The target is an ABC transporter domain-containing protein from Pseudoclostridium thermosuccinogenes, possibly just one domain of it.

Target sequence: MSLIVDIKKKLKDFKLEVSFESKDGVTALSGSSGSGKSMTLKCIAGIVKPDWGYIELDQKVLFDSDKGINLPPQQRHVGYLFQNYALFPNMTVERNIGCAIRRKNKSETIKEYIKRFRLKGLEKRYPFELSGGQQQRAALARAFASQPEILMLDEPFSALDSYLKRELEQEMIEFLSDFKGVVLFVSHNWDEVLRLCDRVVFISEGKSSTLPDNWGLPGASLPFLS

Starting binder: DEEEEEEKIDIFEEQVLTIAGMIDDEKKELKDLANEFLDKLTKKEIKYEKAEKIIELLLKAVEAEGEDYEKVVEEIRKELND

Backbone model:
Amino acid sequence: MSLIVDIKKKLKDFKLEVSFESKDGVTALSGSSGSGKSMTLKCIAGIVKPDWGYIELDQKVLFDSDKGINLPPQQRHVGYLFQNYALFPNMTVERNIGCAIRRKNKSETIKEYIKRFRLKGLEKRYPFELSGGQQQRAALARAFASQPEILMLDEPFSALDSYLKRELEQEMIEFLSDFKGVVLFVSHNWDEVLRLCDRVVFISEGKSSTLPDNWGLPGASLPFLS
Amino acid sequence: DEEEEEEKIDIFEEQVLTIAGMIDDEKKELKDLANEFLDKLTKKEIKYEKAEKIIELLLKAVEAEGEDYEKVVEEIRKELND
Repeated sequence: MSLIVDIKKKLKDFKLEVSFESKDGVTALSGSSGSGKSMTLKCIAGIVKPDWGYIELDQKVLFDSDKGINLPPQQRHVGYLFQNYALFPNMTVERNIGCAIRRKNKSETIKEYIKRFRLKGLEKRYPFELSGGQQQRAALARAFASQPEILMLDEPFSALDSYLKRELEQEMIEFLSDFKGVVLFVSHNWDEVLRLCDRVVFISEGKSSTLPDNWGLPGASLPFLS
Repeated sequence: DEEEEEEKIDIFEEQVLTIAGMIDDEKKELKDLANEFLDKLTKKEIKYEKAEKIIELLLKAVEAEGEDYEKVVEEIRKELND
């Protein structure tokens, strides 16, 4: 499965010009704050419309300005995890997961995701009754339960206590190991990128570039580290 | 302040995206209102308190039927136009 992105959009402070291809596995979007990483994700998700360009997932066109194609978010099959997780505070864990499920056998499916994301015993709890790590697992379970073809993780560890971060990274690797689709991972932390990601797309001042294949090996020239 | 406000808006955008996936295809007016709300959130044209209220109303409308649904939809429309 591959994602093709080629978009342009005028913003107040700069022009977004992003072009890349991503395959199955985890692709990092890396770069400084304000470089256009989150805006790129919003364009792919269909939250923000590009001014011009093309977005395709495995031969399905999500956006094409020349052909007037702009699929709404509901038809793009994107799971999006913001850094604040955005659980519905008035819903229990099981209801938060259940709201993402569109197929029959909803009760059985909820039980499956509770088990898979290590949420057993937390089903009836509300988000304010959860630790940060438990909230992350619940939000990720909800994202997976929608059966996305693209999973977007936007700074998923930045709001967490650094003490818990290492363990939650290991859990994330386990959860993603069974995911069959494109994962886009936004992080400014190079150690997270090295541990979690298979590819890197660098975004600087609204423009994308790809790192060389040896980006994780000694001696690689990495522009954002200088 | 700007970081705190931007963080709150990101939360609301994710919540609205999730709600949009919950709306039955037959509830076209609710889908249109959710999209209008998302557009205003992205453009930062809605204050925190109003956005929070609209999200609660959207969640009610997803589960509502008949006259209750129509009342909640009208309330959402008023809040978006206020």

The starting design is a helical minibinder of 82 residues. Its first helix lies across the target, from K42 and I47 past the aromatic residues Y80, F82 and F88 to R102, with the second and third helices touching alongside. Every structure and outcome here is a computed prediction, with no binding measurement behind it.

Each trial changes the parent sequence, the best binder so far.

## Trial 1: D10Y and E14W

Binder D10 and E14 form salt bridges with target K42 and R142, respectively, and both touch target F82. What happens with D10Y and E14W?

Prediction: The pair scores level with the parent sequence and is not kept. Y10 hydrogen-bonds to target S38, Y80 and D154, while W14 settles against a patch including L41, I47 and M152. These gains may simply offset the lost salt bridges.

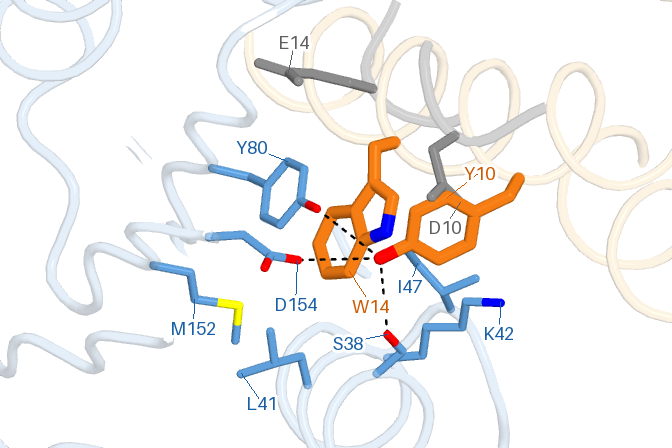
D10Y and E14W near target K42, I47 and Y80, with old side chains gray, new ones orange and target residues blue. These views use one predicted model apiece and draw its polar contacts as dashes; the text goes by what most predictions agree on, which may be fewer bonds.

## Trial 2: L38E

On the binder's second helix, L38 rests against target I47. How does L38E fare?

Prediction: It scores below the parent sequence, with no reliable placement on the target. A charged carboxylate is probably a poor partner for the nonpolar isoleucine.

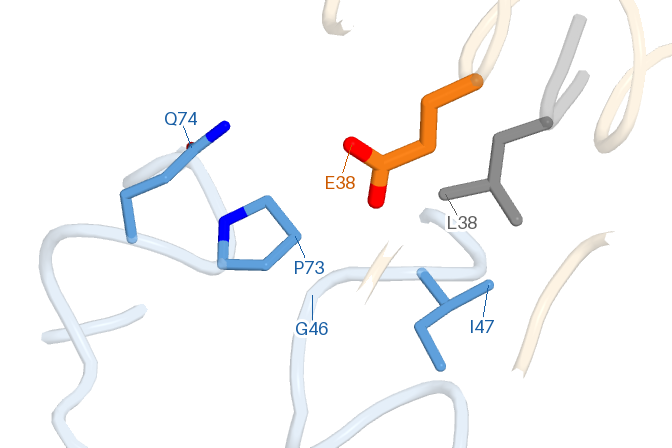
L38E beside target I47, P73 and Q74.

## Trial 3: A20V

Binder A20, on the first helix, touches target Q74. What does A20V do?

Prediction: The variant scores about the same, so alanine stays. Valine adds bulk close to the backbone but still reaches only Q74.

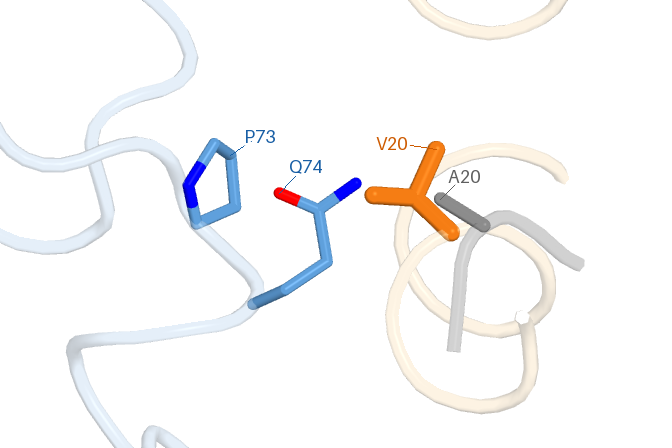
A20V beside target P73 and Q74.

## Trial 4: L59Y and E63N

On the third helix, binder L59 meets target F88 and M91, and binder E63 pairs with target R95. What follows from L59Y with E63N?

Prediction: Together they score below the parent sequence, and the binding position becomes uncertain. Tyrosine may fit poorly, and asparagine cannot form a salt bridge, but either change could be responsible.

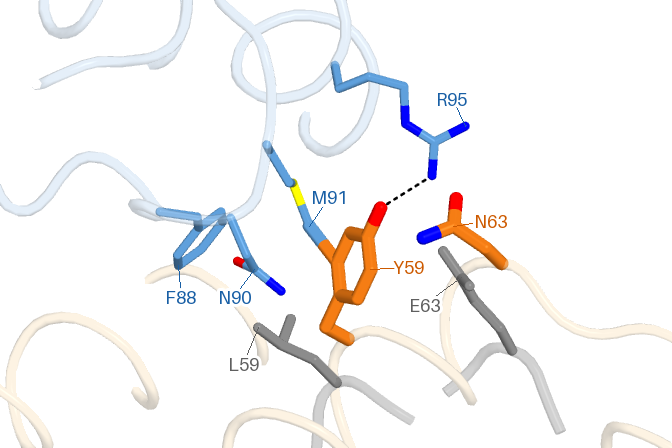
L59Y and E63N near target F88, M91 and R95.

## Trial 5: L59A

What about L59A alone, at that same contact with target F88 and M91?

Prediction: Alanine also scores below the parent sequence, without a dependable binding position. A methyl group probably cannot cover the nonpolar surface that leucine does.

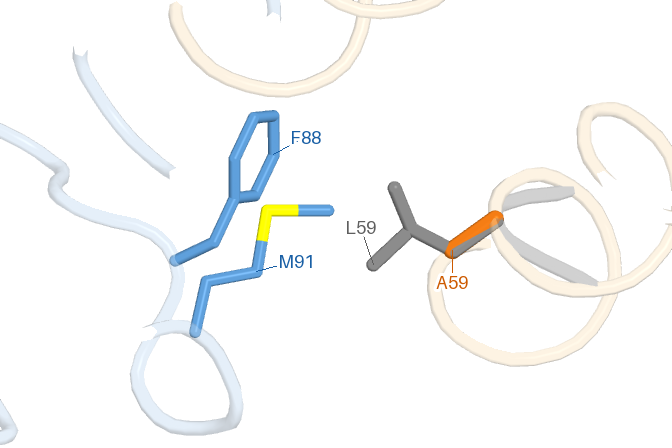
L59A, overlaid on the parent sequence's pose, near target F88 and M91.

## Trial 6: T18Q

Binder T18 sits against target F88 and R142. How does the longer side chain of T18Q do?

Prediction: It scores on a par with the parent sequence and is set aside. Q18 hydrogen-bonds to target R142 and the Y80 backbone but leaves F88, apparently an even trade.

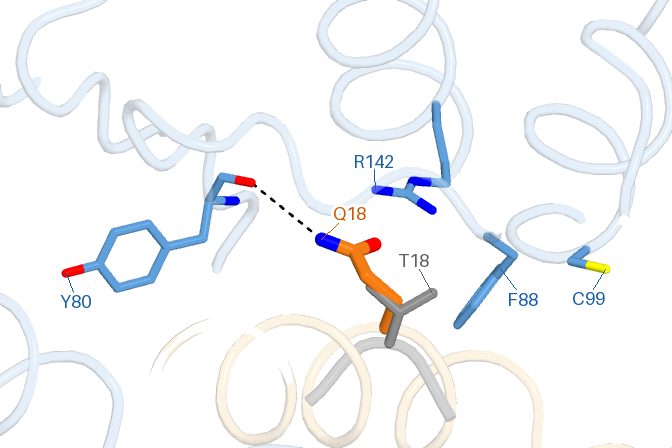
T18Q among target Y80, F88 and R142.

## Trial 7: E13S

Binder E13 forms a salt bridge with target K42. What is the effect of E13S?

Prediction: The two score alike, and glutamate remains. Serine makes no lasting contact, suggesting that this bridge adds little, perhaps because binder D10 also pairs with K42.

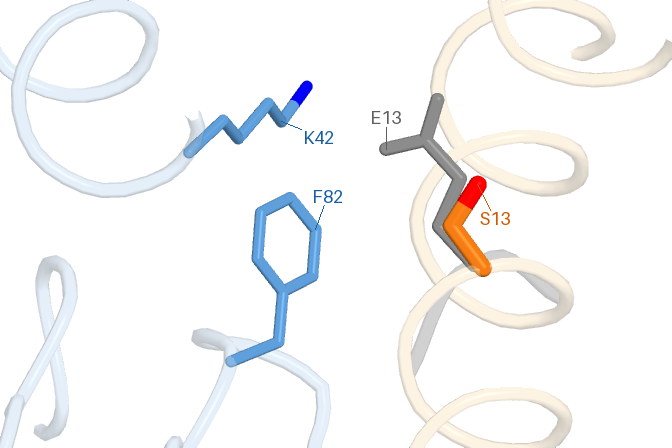
E13S near target K42 and F82.

## Trial 8: A20L

Where does A20L lead, at the binder alanine touching target Q74?

Prediction: It scores far above the parent sequence and takes its place. L20 contacts target P73 as well as Q74. Leucine extends farther than alanine or valine, and reaching the nonpolar proline ring probably explains the gain.

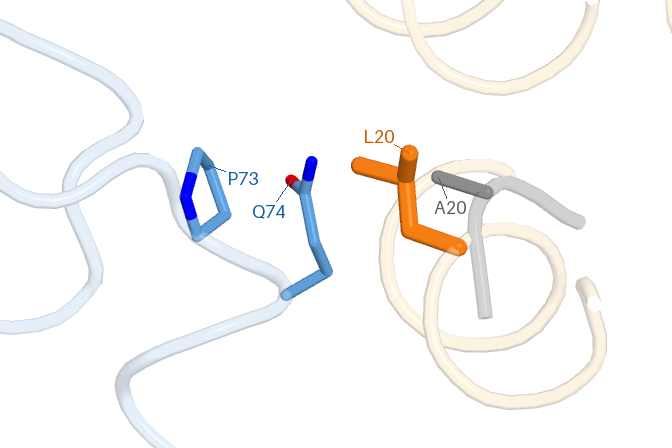
A20L beside target P73 and Q74.

## Trial 9: I11W

Binder I11 lies against a target loop at N84 and A86. What comes of I11W?

Prediction: Tryptophan scores below the parent sequence. It keeps both contacts and adds target P89, while binder M22 gains target F88. However, binder N35 loses its hydrogen bond to target Q74, so the large ring may shift the binder's seating.

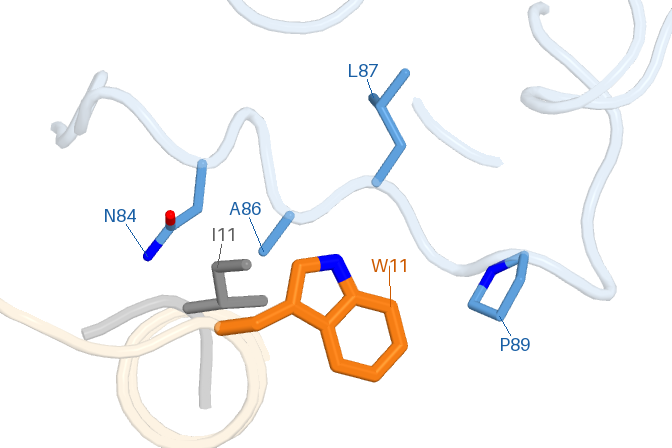
I11W beside target N84, A86 and P89.

## Trial 10: E14Q, L17F, T18V and E70D

Binder E14 pairs with target R142 and touches the stretch from Y80 to F82, plus A86. Binder L17 meets target I47, P73 and Y80, T18 meets F88 and R142, and E70 has no regular partner. How do E14Q, L17F, T18V and E70D fare together?

Prediction: The combination scores above the parent sequence and is carried forward whole. F17 keeps leucine's partners and adds target A45, V78 and F82. Q14 gives up the salt bridge, touches target F82 and hydrogen-bonds to N84. V18 keeps threonine's partners, D70 stays out of contact, and binder D10 lets go of the target. Fuller packing around F17 is a plausible cause, but no single change can take the credit.

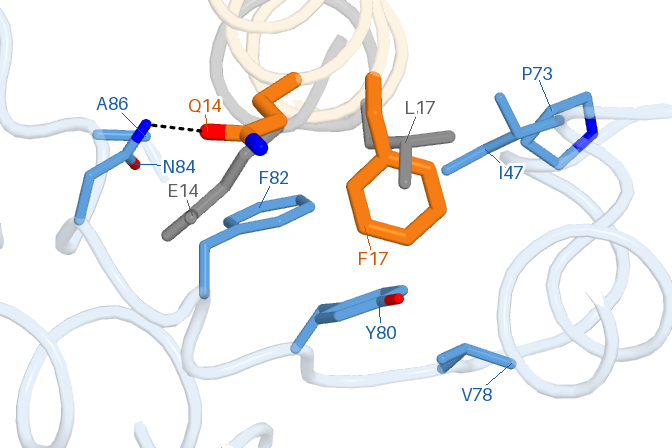
L17F and E14Q among target I47, V78, Y80, F82 and N84.

## Trial 11: M22R and L38H

Binder M22 now touches target F88 and C99, while L38 rests on target I47. What happens with M22R and L38H?

Prediction: This pair scores below the parent sequence. R22 hydrogen-bonds to the target backbone at C99 and I101 but brings positive charge near K106. H38 only grazes target I47, and binder L20 loses P73 and Q74. Repulsion and lost packing could both contribute.

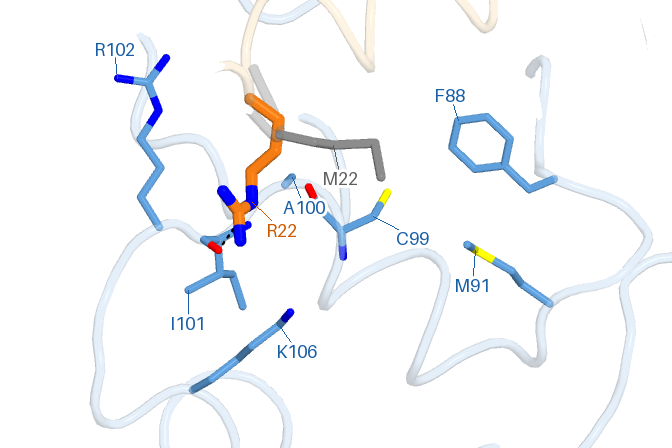
M22R near target C99, I101, R102 and K106.

## Trial 12: L38V

How does the smaller hydrophobe of L38V fare opposite target I47?

Prediction: Valine scores below leucine, although it still touches I47. The contacts alone do not explain this; valine's shorter reach or weaker helix preference may matter.

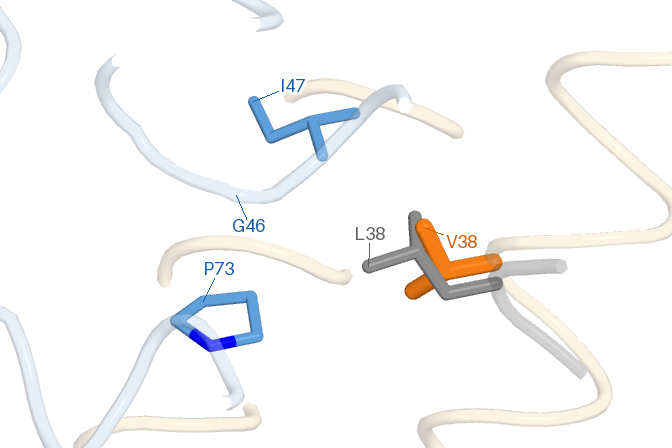
L38V near target G46, I47 and P73.

## Trial 13: Q14W

Binder Q14 touches target F82 and hydrogen-bonds to N84. What does Q14W bring?

Prediction: It scores below the parent sequence. W14 spreads over target K42, A45, I47, Y80 and F82, and binder D10 regains its salt bridge, but binder F17 loses Y80. Tryptophan was part of a neutral pair when position 17 held leucine, so the two rings may now compete for space.

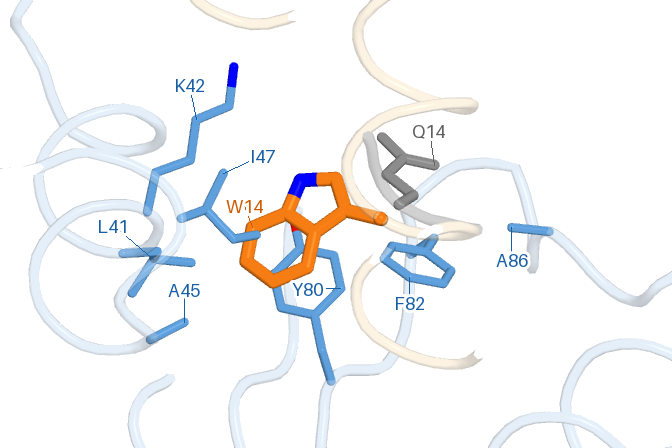
Q14W among target K42, I47, Y80 and F82.

## Trial 14: G21E and M22Y

Binder G21 hydrogen-bonds through its backbone to target R102, and M22 contacts target F88 and C99. What follows from G21E with M22Y?

Prediction: The variant scores far below the parent sequence. E21 keeps the backbone bond and Y22 adds target M91, so the contacts leave the drop unexplained. Either replacement might strain the end of the first helix.

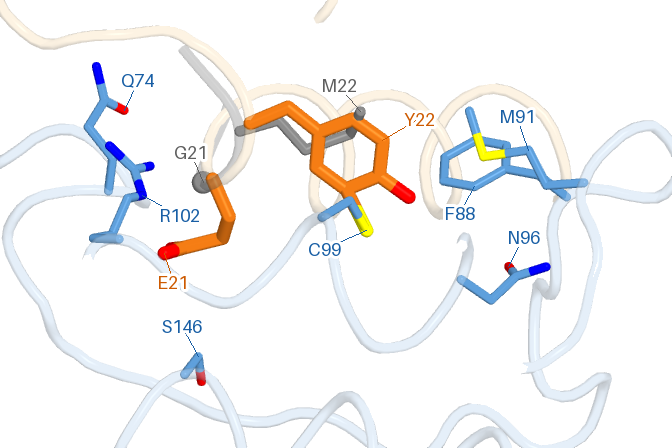
G21E and M22Y near target F88, M91, C99 and R102.

## Trial 15: K31L

Binder K31, on the second helix, only brushes target Q74. How does K31L do?

Prediction: Leucine scores above lysine and joins the parent sequence. L31 rests against Q74, which binder L20 also touches. A compact, uncharged side chain probably covers the glutamine better than a mobile lysine.

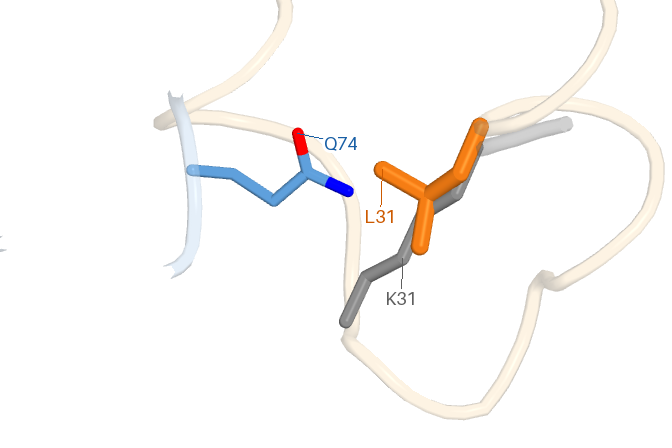
K31L beside target Q74.

## Trial 16: Q15M and T42V

Binder Q15 lies against target F88, and binder T42 against target I47 and V48. What do Q15M and T42V do?

Prediction: They score above the parent sequence, and both are kept. M15 stays on F88, while V42 touches only I47. Each removes a polar group from a nonpolar contact, which may help, though their separate effects are unknown.

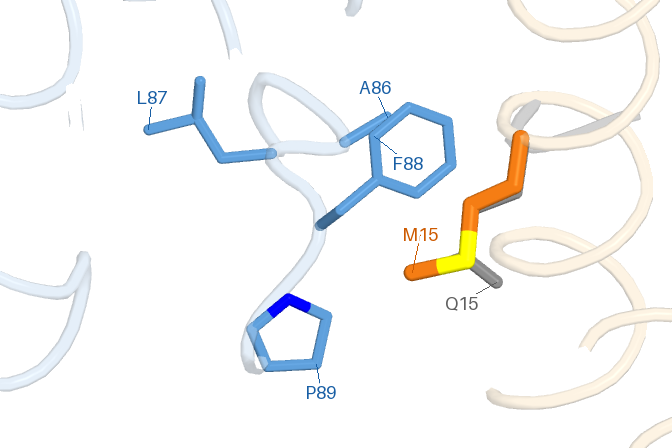
Q15M near target A86, L87 and F88.

## Trial 17: V18L and D25E

Binder V18 contacts target F88 and R142, and D25, in a binder loop, forms a salt bridge with target R102. How do V18L and D25E compare?

Prediction: They score much like the parent sequence, which stands. L18 adds target F82, but E25 scarcely reaches R102. A gain and a loss may cancel, or both may be minor.

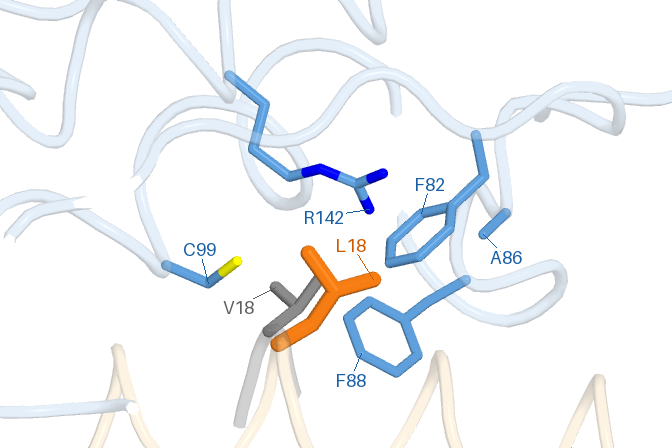
V18L among target F82, F88 and R142.

## Trial 18: F17I

Binder F17 sits among target A45, I47, P73, V78, Y80 and F82. What is the effect of F17I?

Prediction: Isoleucine scores below phenylalanine. It retains only I47 and P73, and binder E13 also loses target I47. The smaller, branched side chain probably leaves this pocket underfilled.

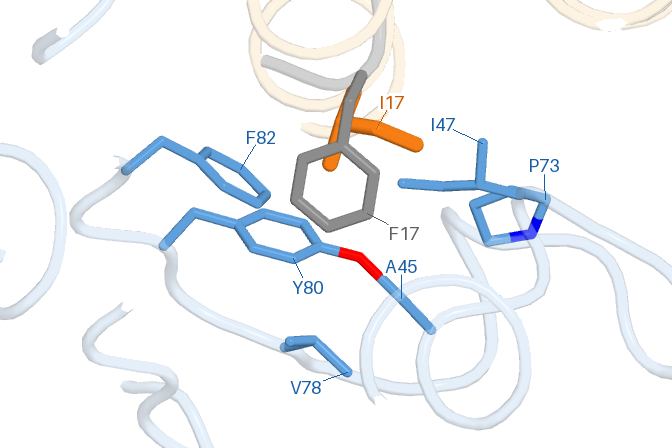
F17I among target I47, P73, V78, Y80 and F82.

## What this target wants

The best design comes from trial 16 and carries E14Q, Q15M, L17F, T18V, A20L, K31L, T42V and E70D. It scores far above the start, with a confidently predicted interface.

Final binder: DEEEEEEKIDIFEQMVFVILGMIDDEKKELLDLANEFLDKLVKKEIKYEKAEKIIELLLKAVEAEGEDYDKVVEEIRKELND

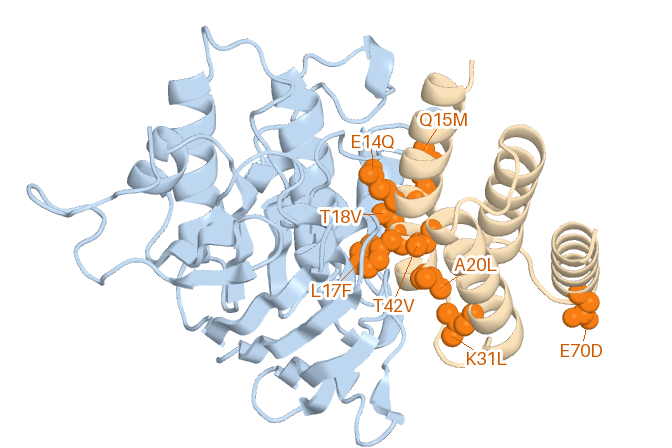
The final complex, with the target pale blue, the binder pale orange and side chains that differ from the start as orange spheres.

The predictions favor well-fitted hydrophobic side chains. Binder position 17 prefers phenylalanine to isoleucine in the pocket lined by target I47, Y80 and F82. Position 20 needs leucine's reach toward target P73, the clearest gain from a single change, and leucine at 31 helps against target Q74. Binder L38 and L59 are best left on target I47 and F88 respectively, since every variant replacing either scores lower. Binder M15, V18, I19 and M22 complete the nonpolar cover around target F88.

Polar contacts look more negotiable. The final binder pairs E13, D25 and E63 with target K42, R102 and R95, but losing the E13 bridge made little difference when tried, and position 18 tolerates glutamine.

The predictions argue against charge at binder position 38, shrinking 38 or 59, and tryptophan at 11, or at 14 alongside F17. They also discourage the pairs M22R with L38H and, especially, G21E with M22Y. A larger side chain can touch more of this target and still fit it less well.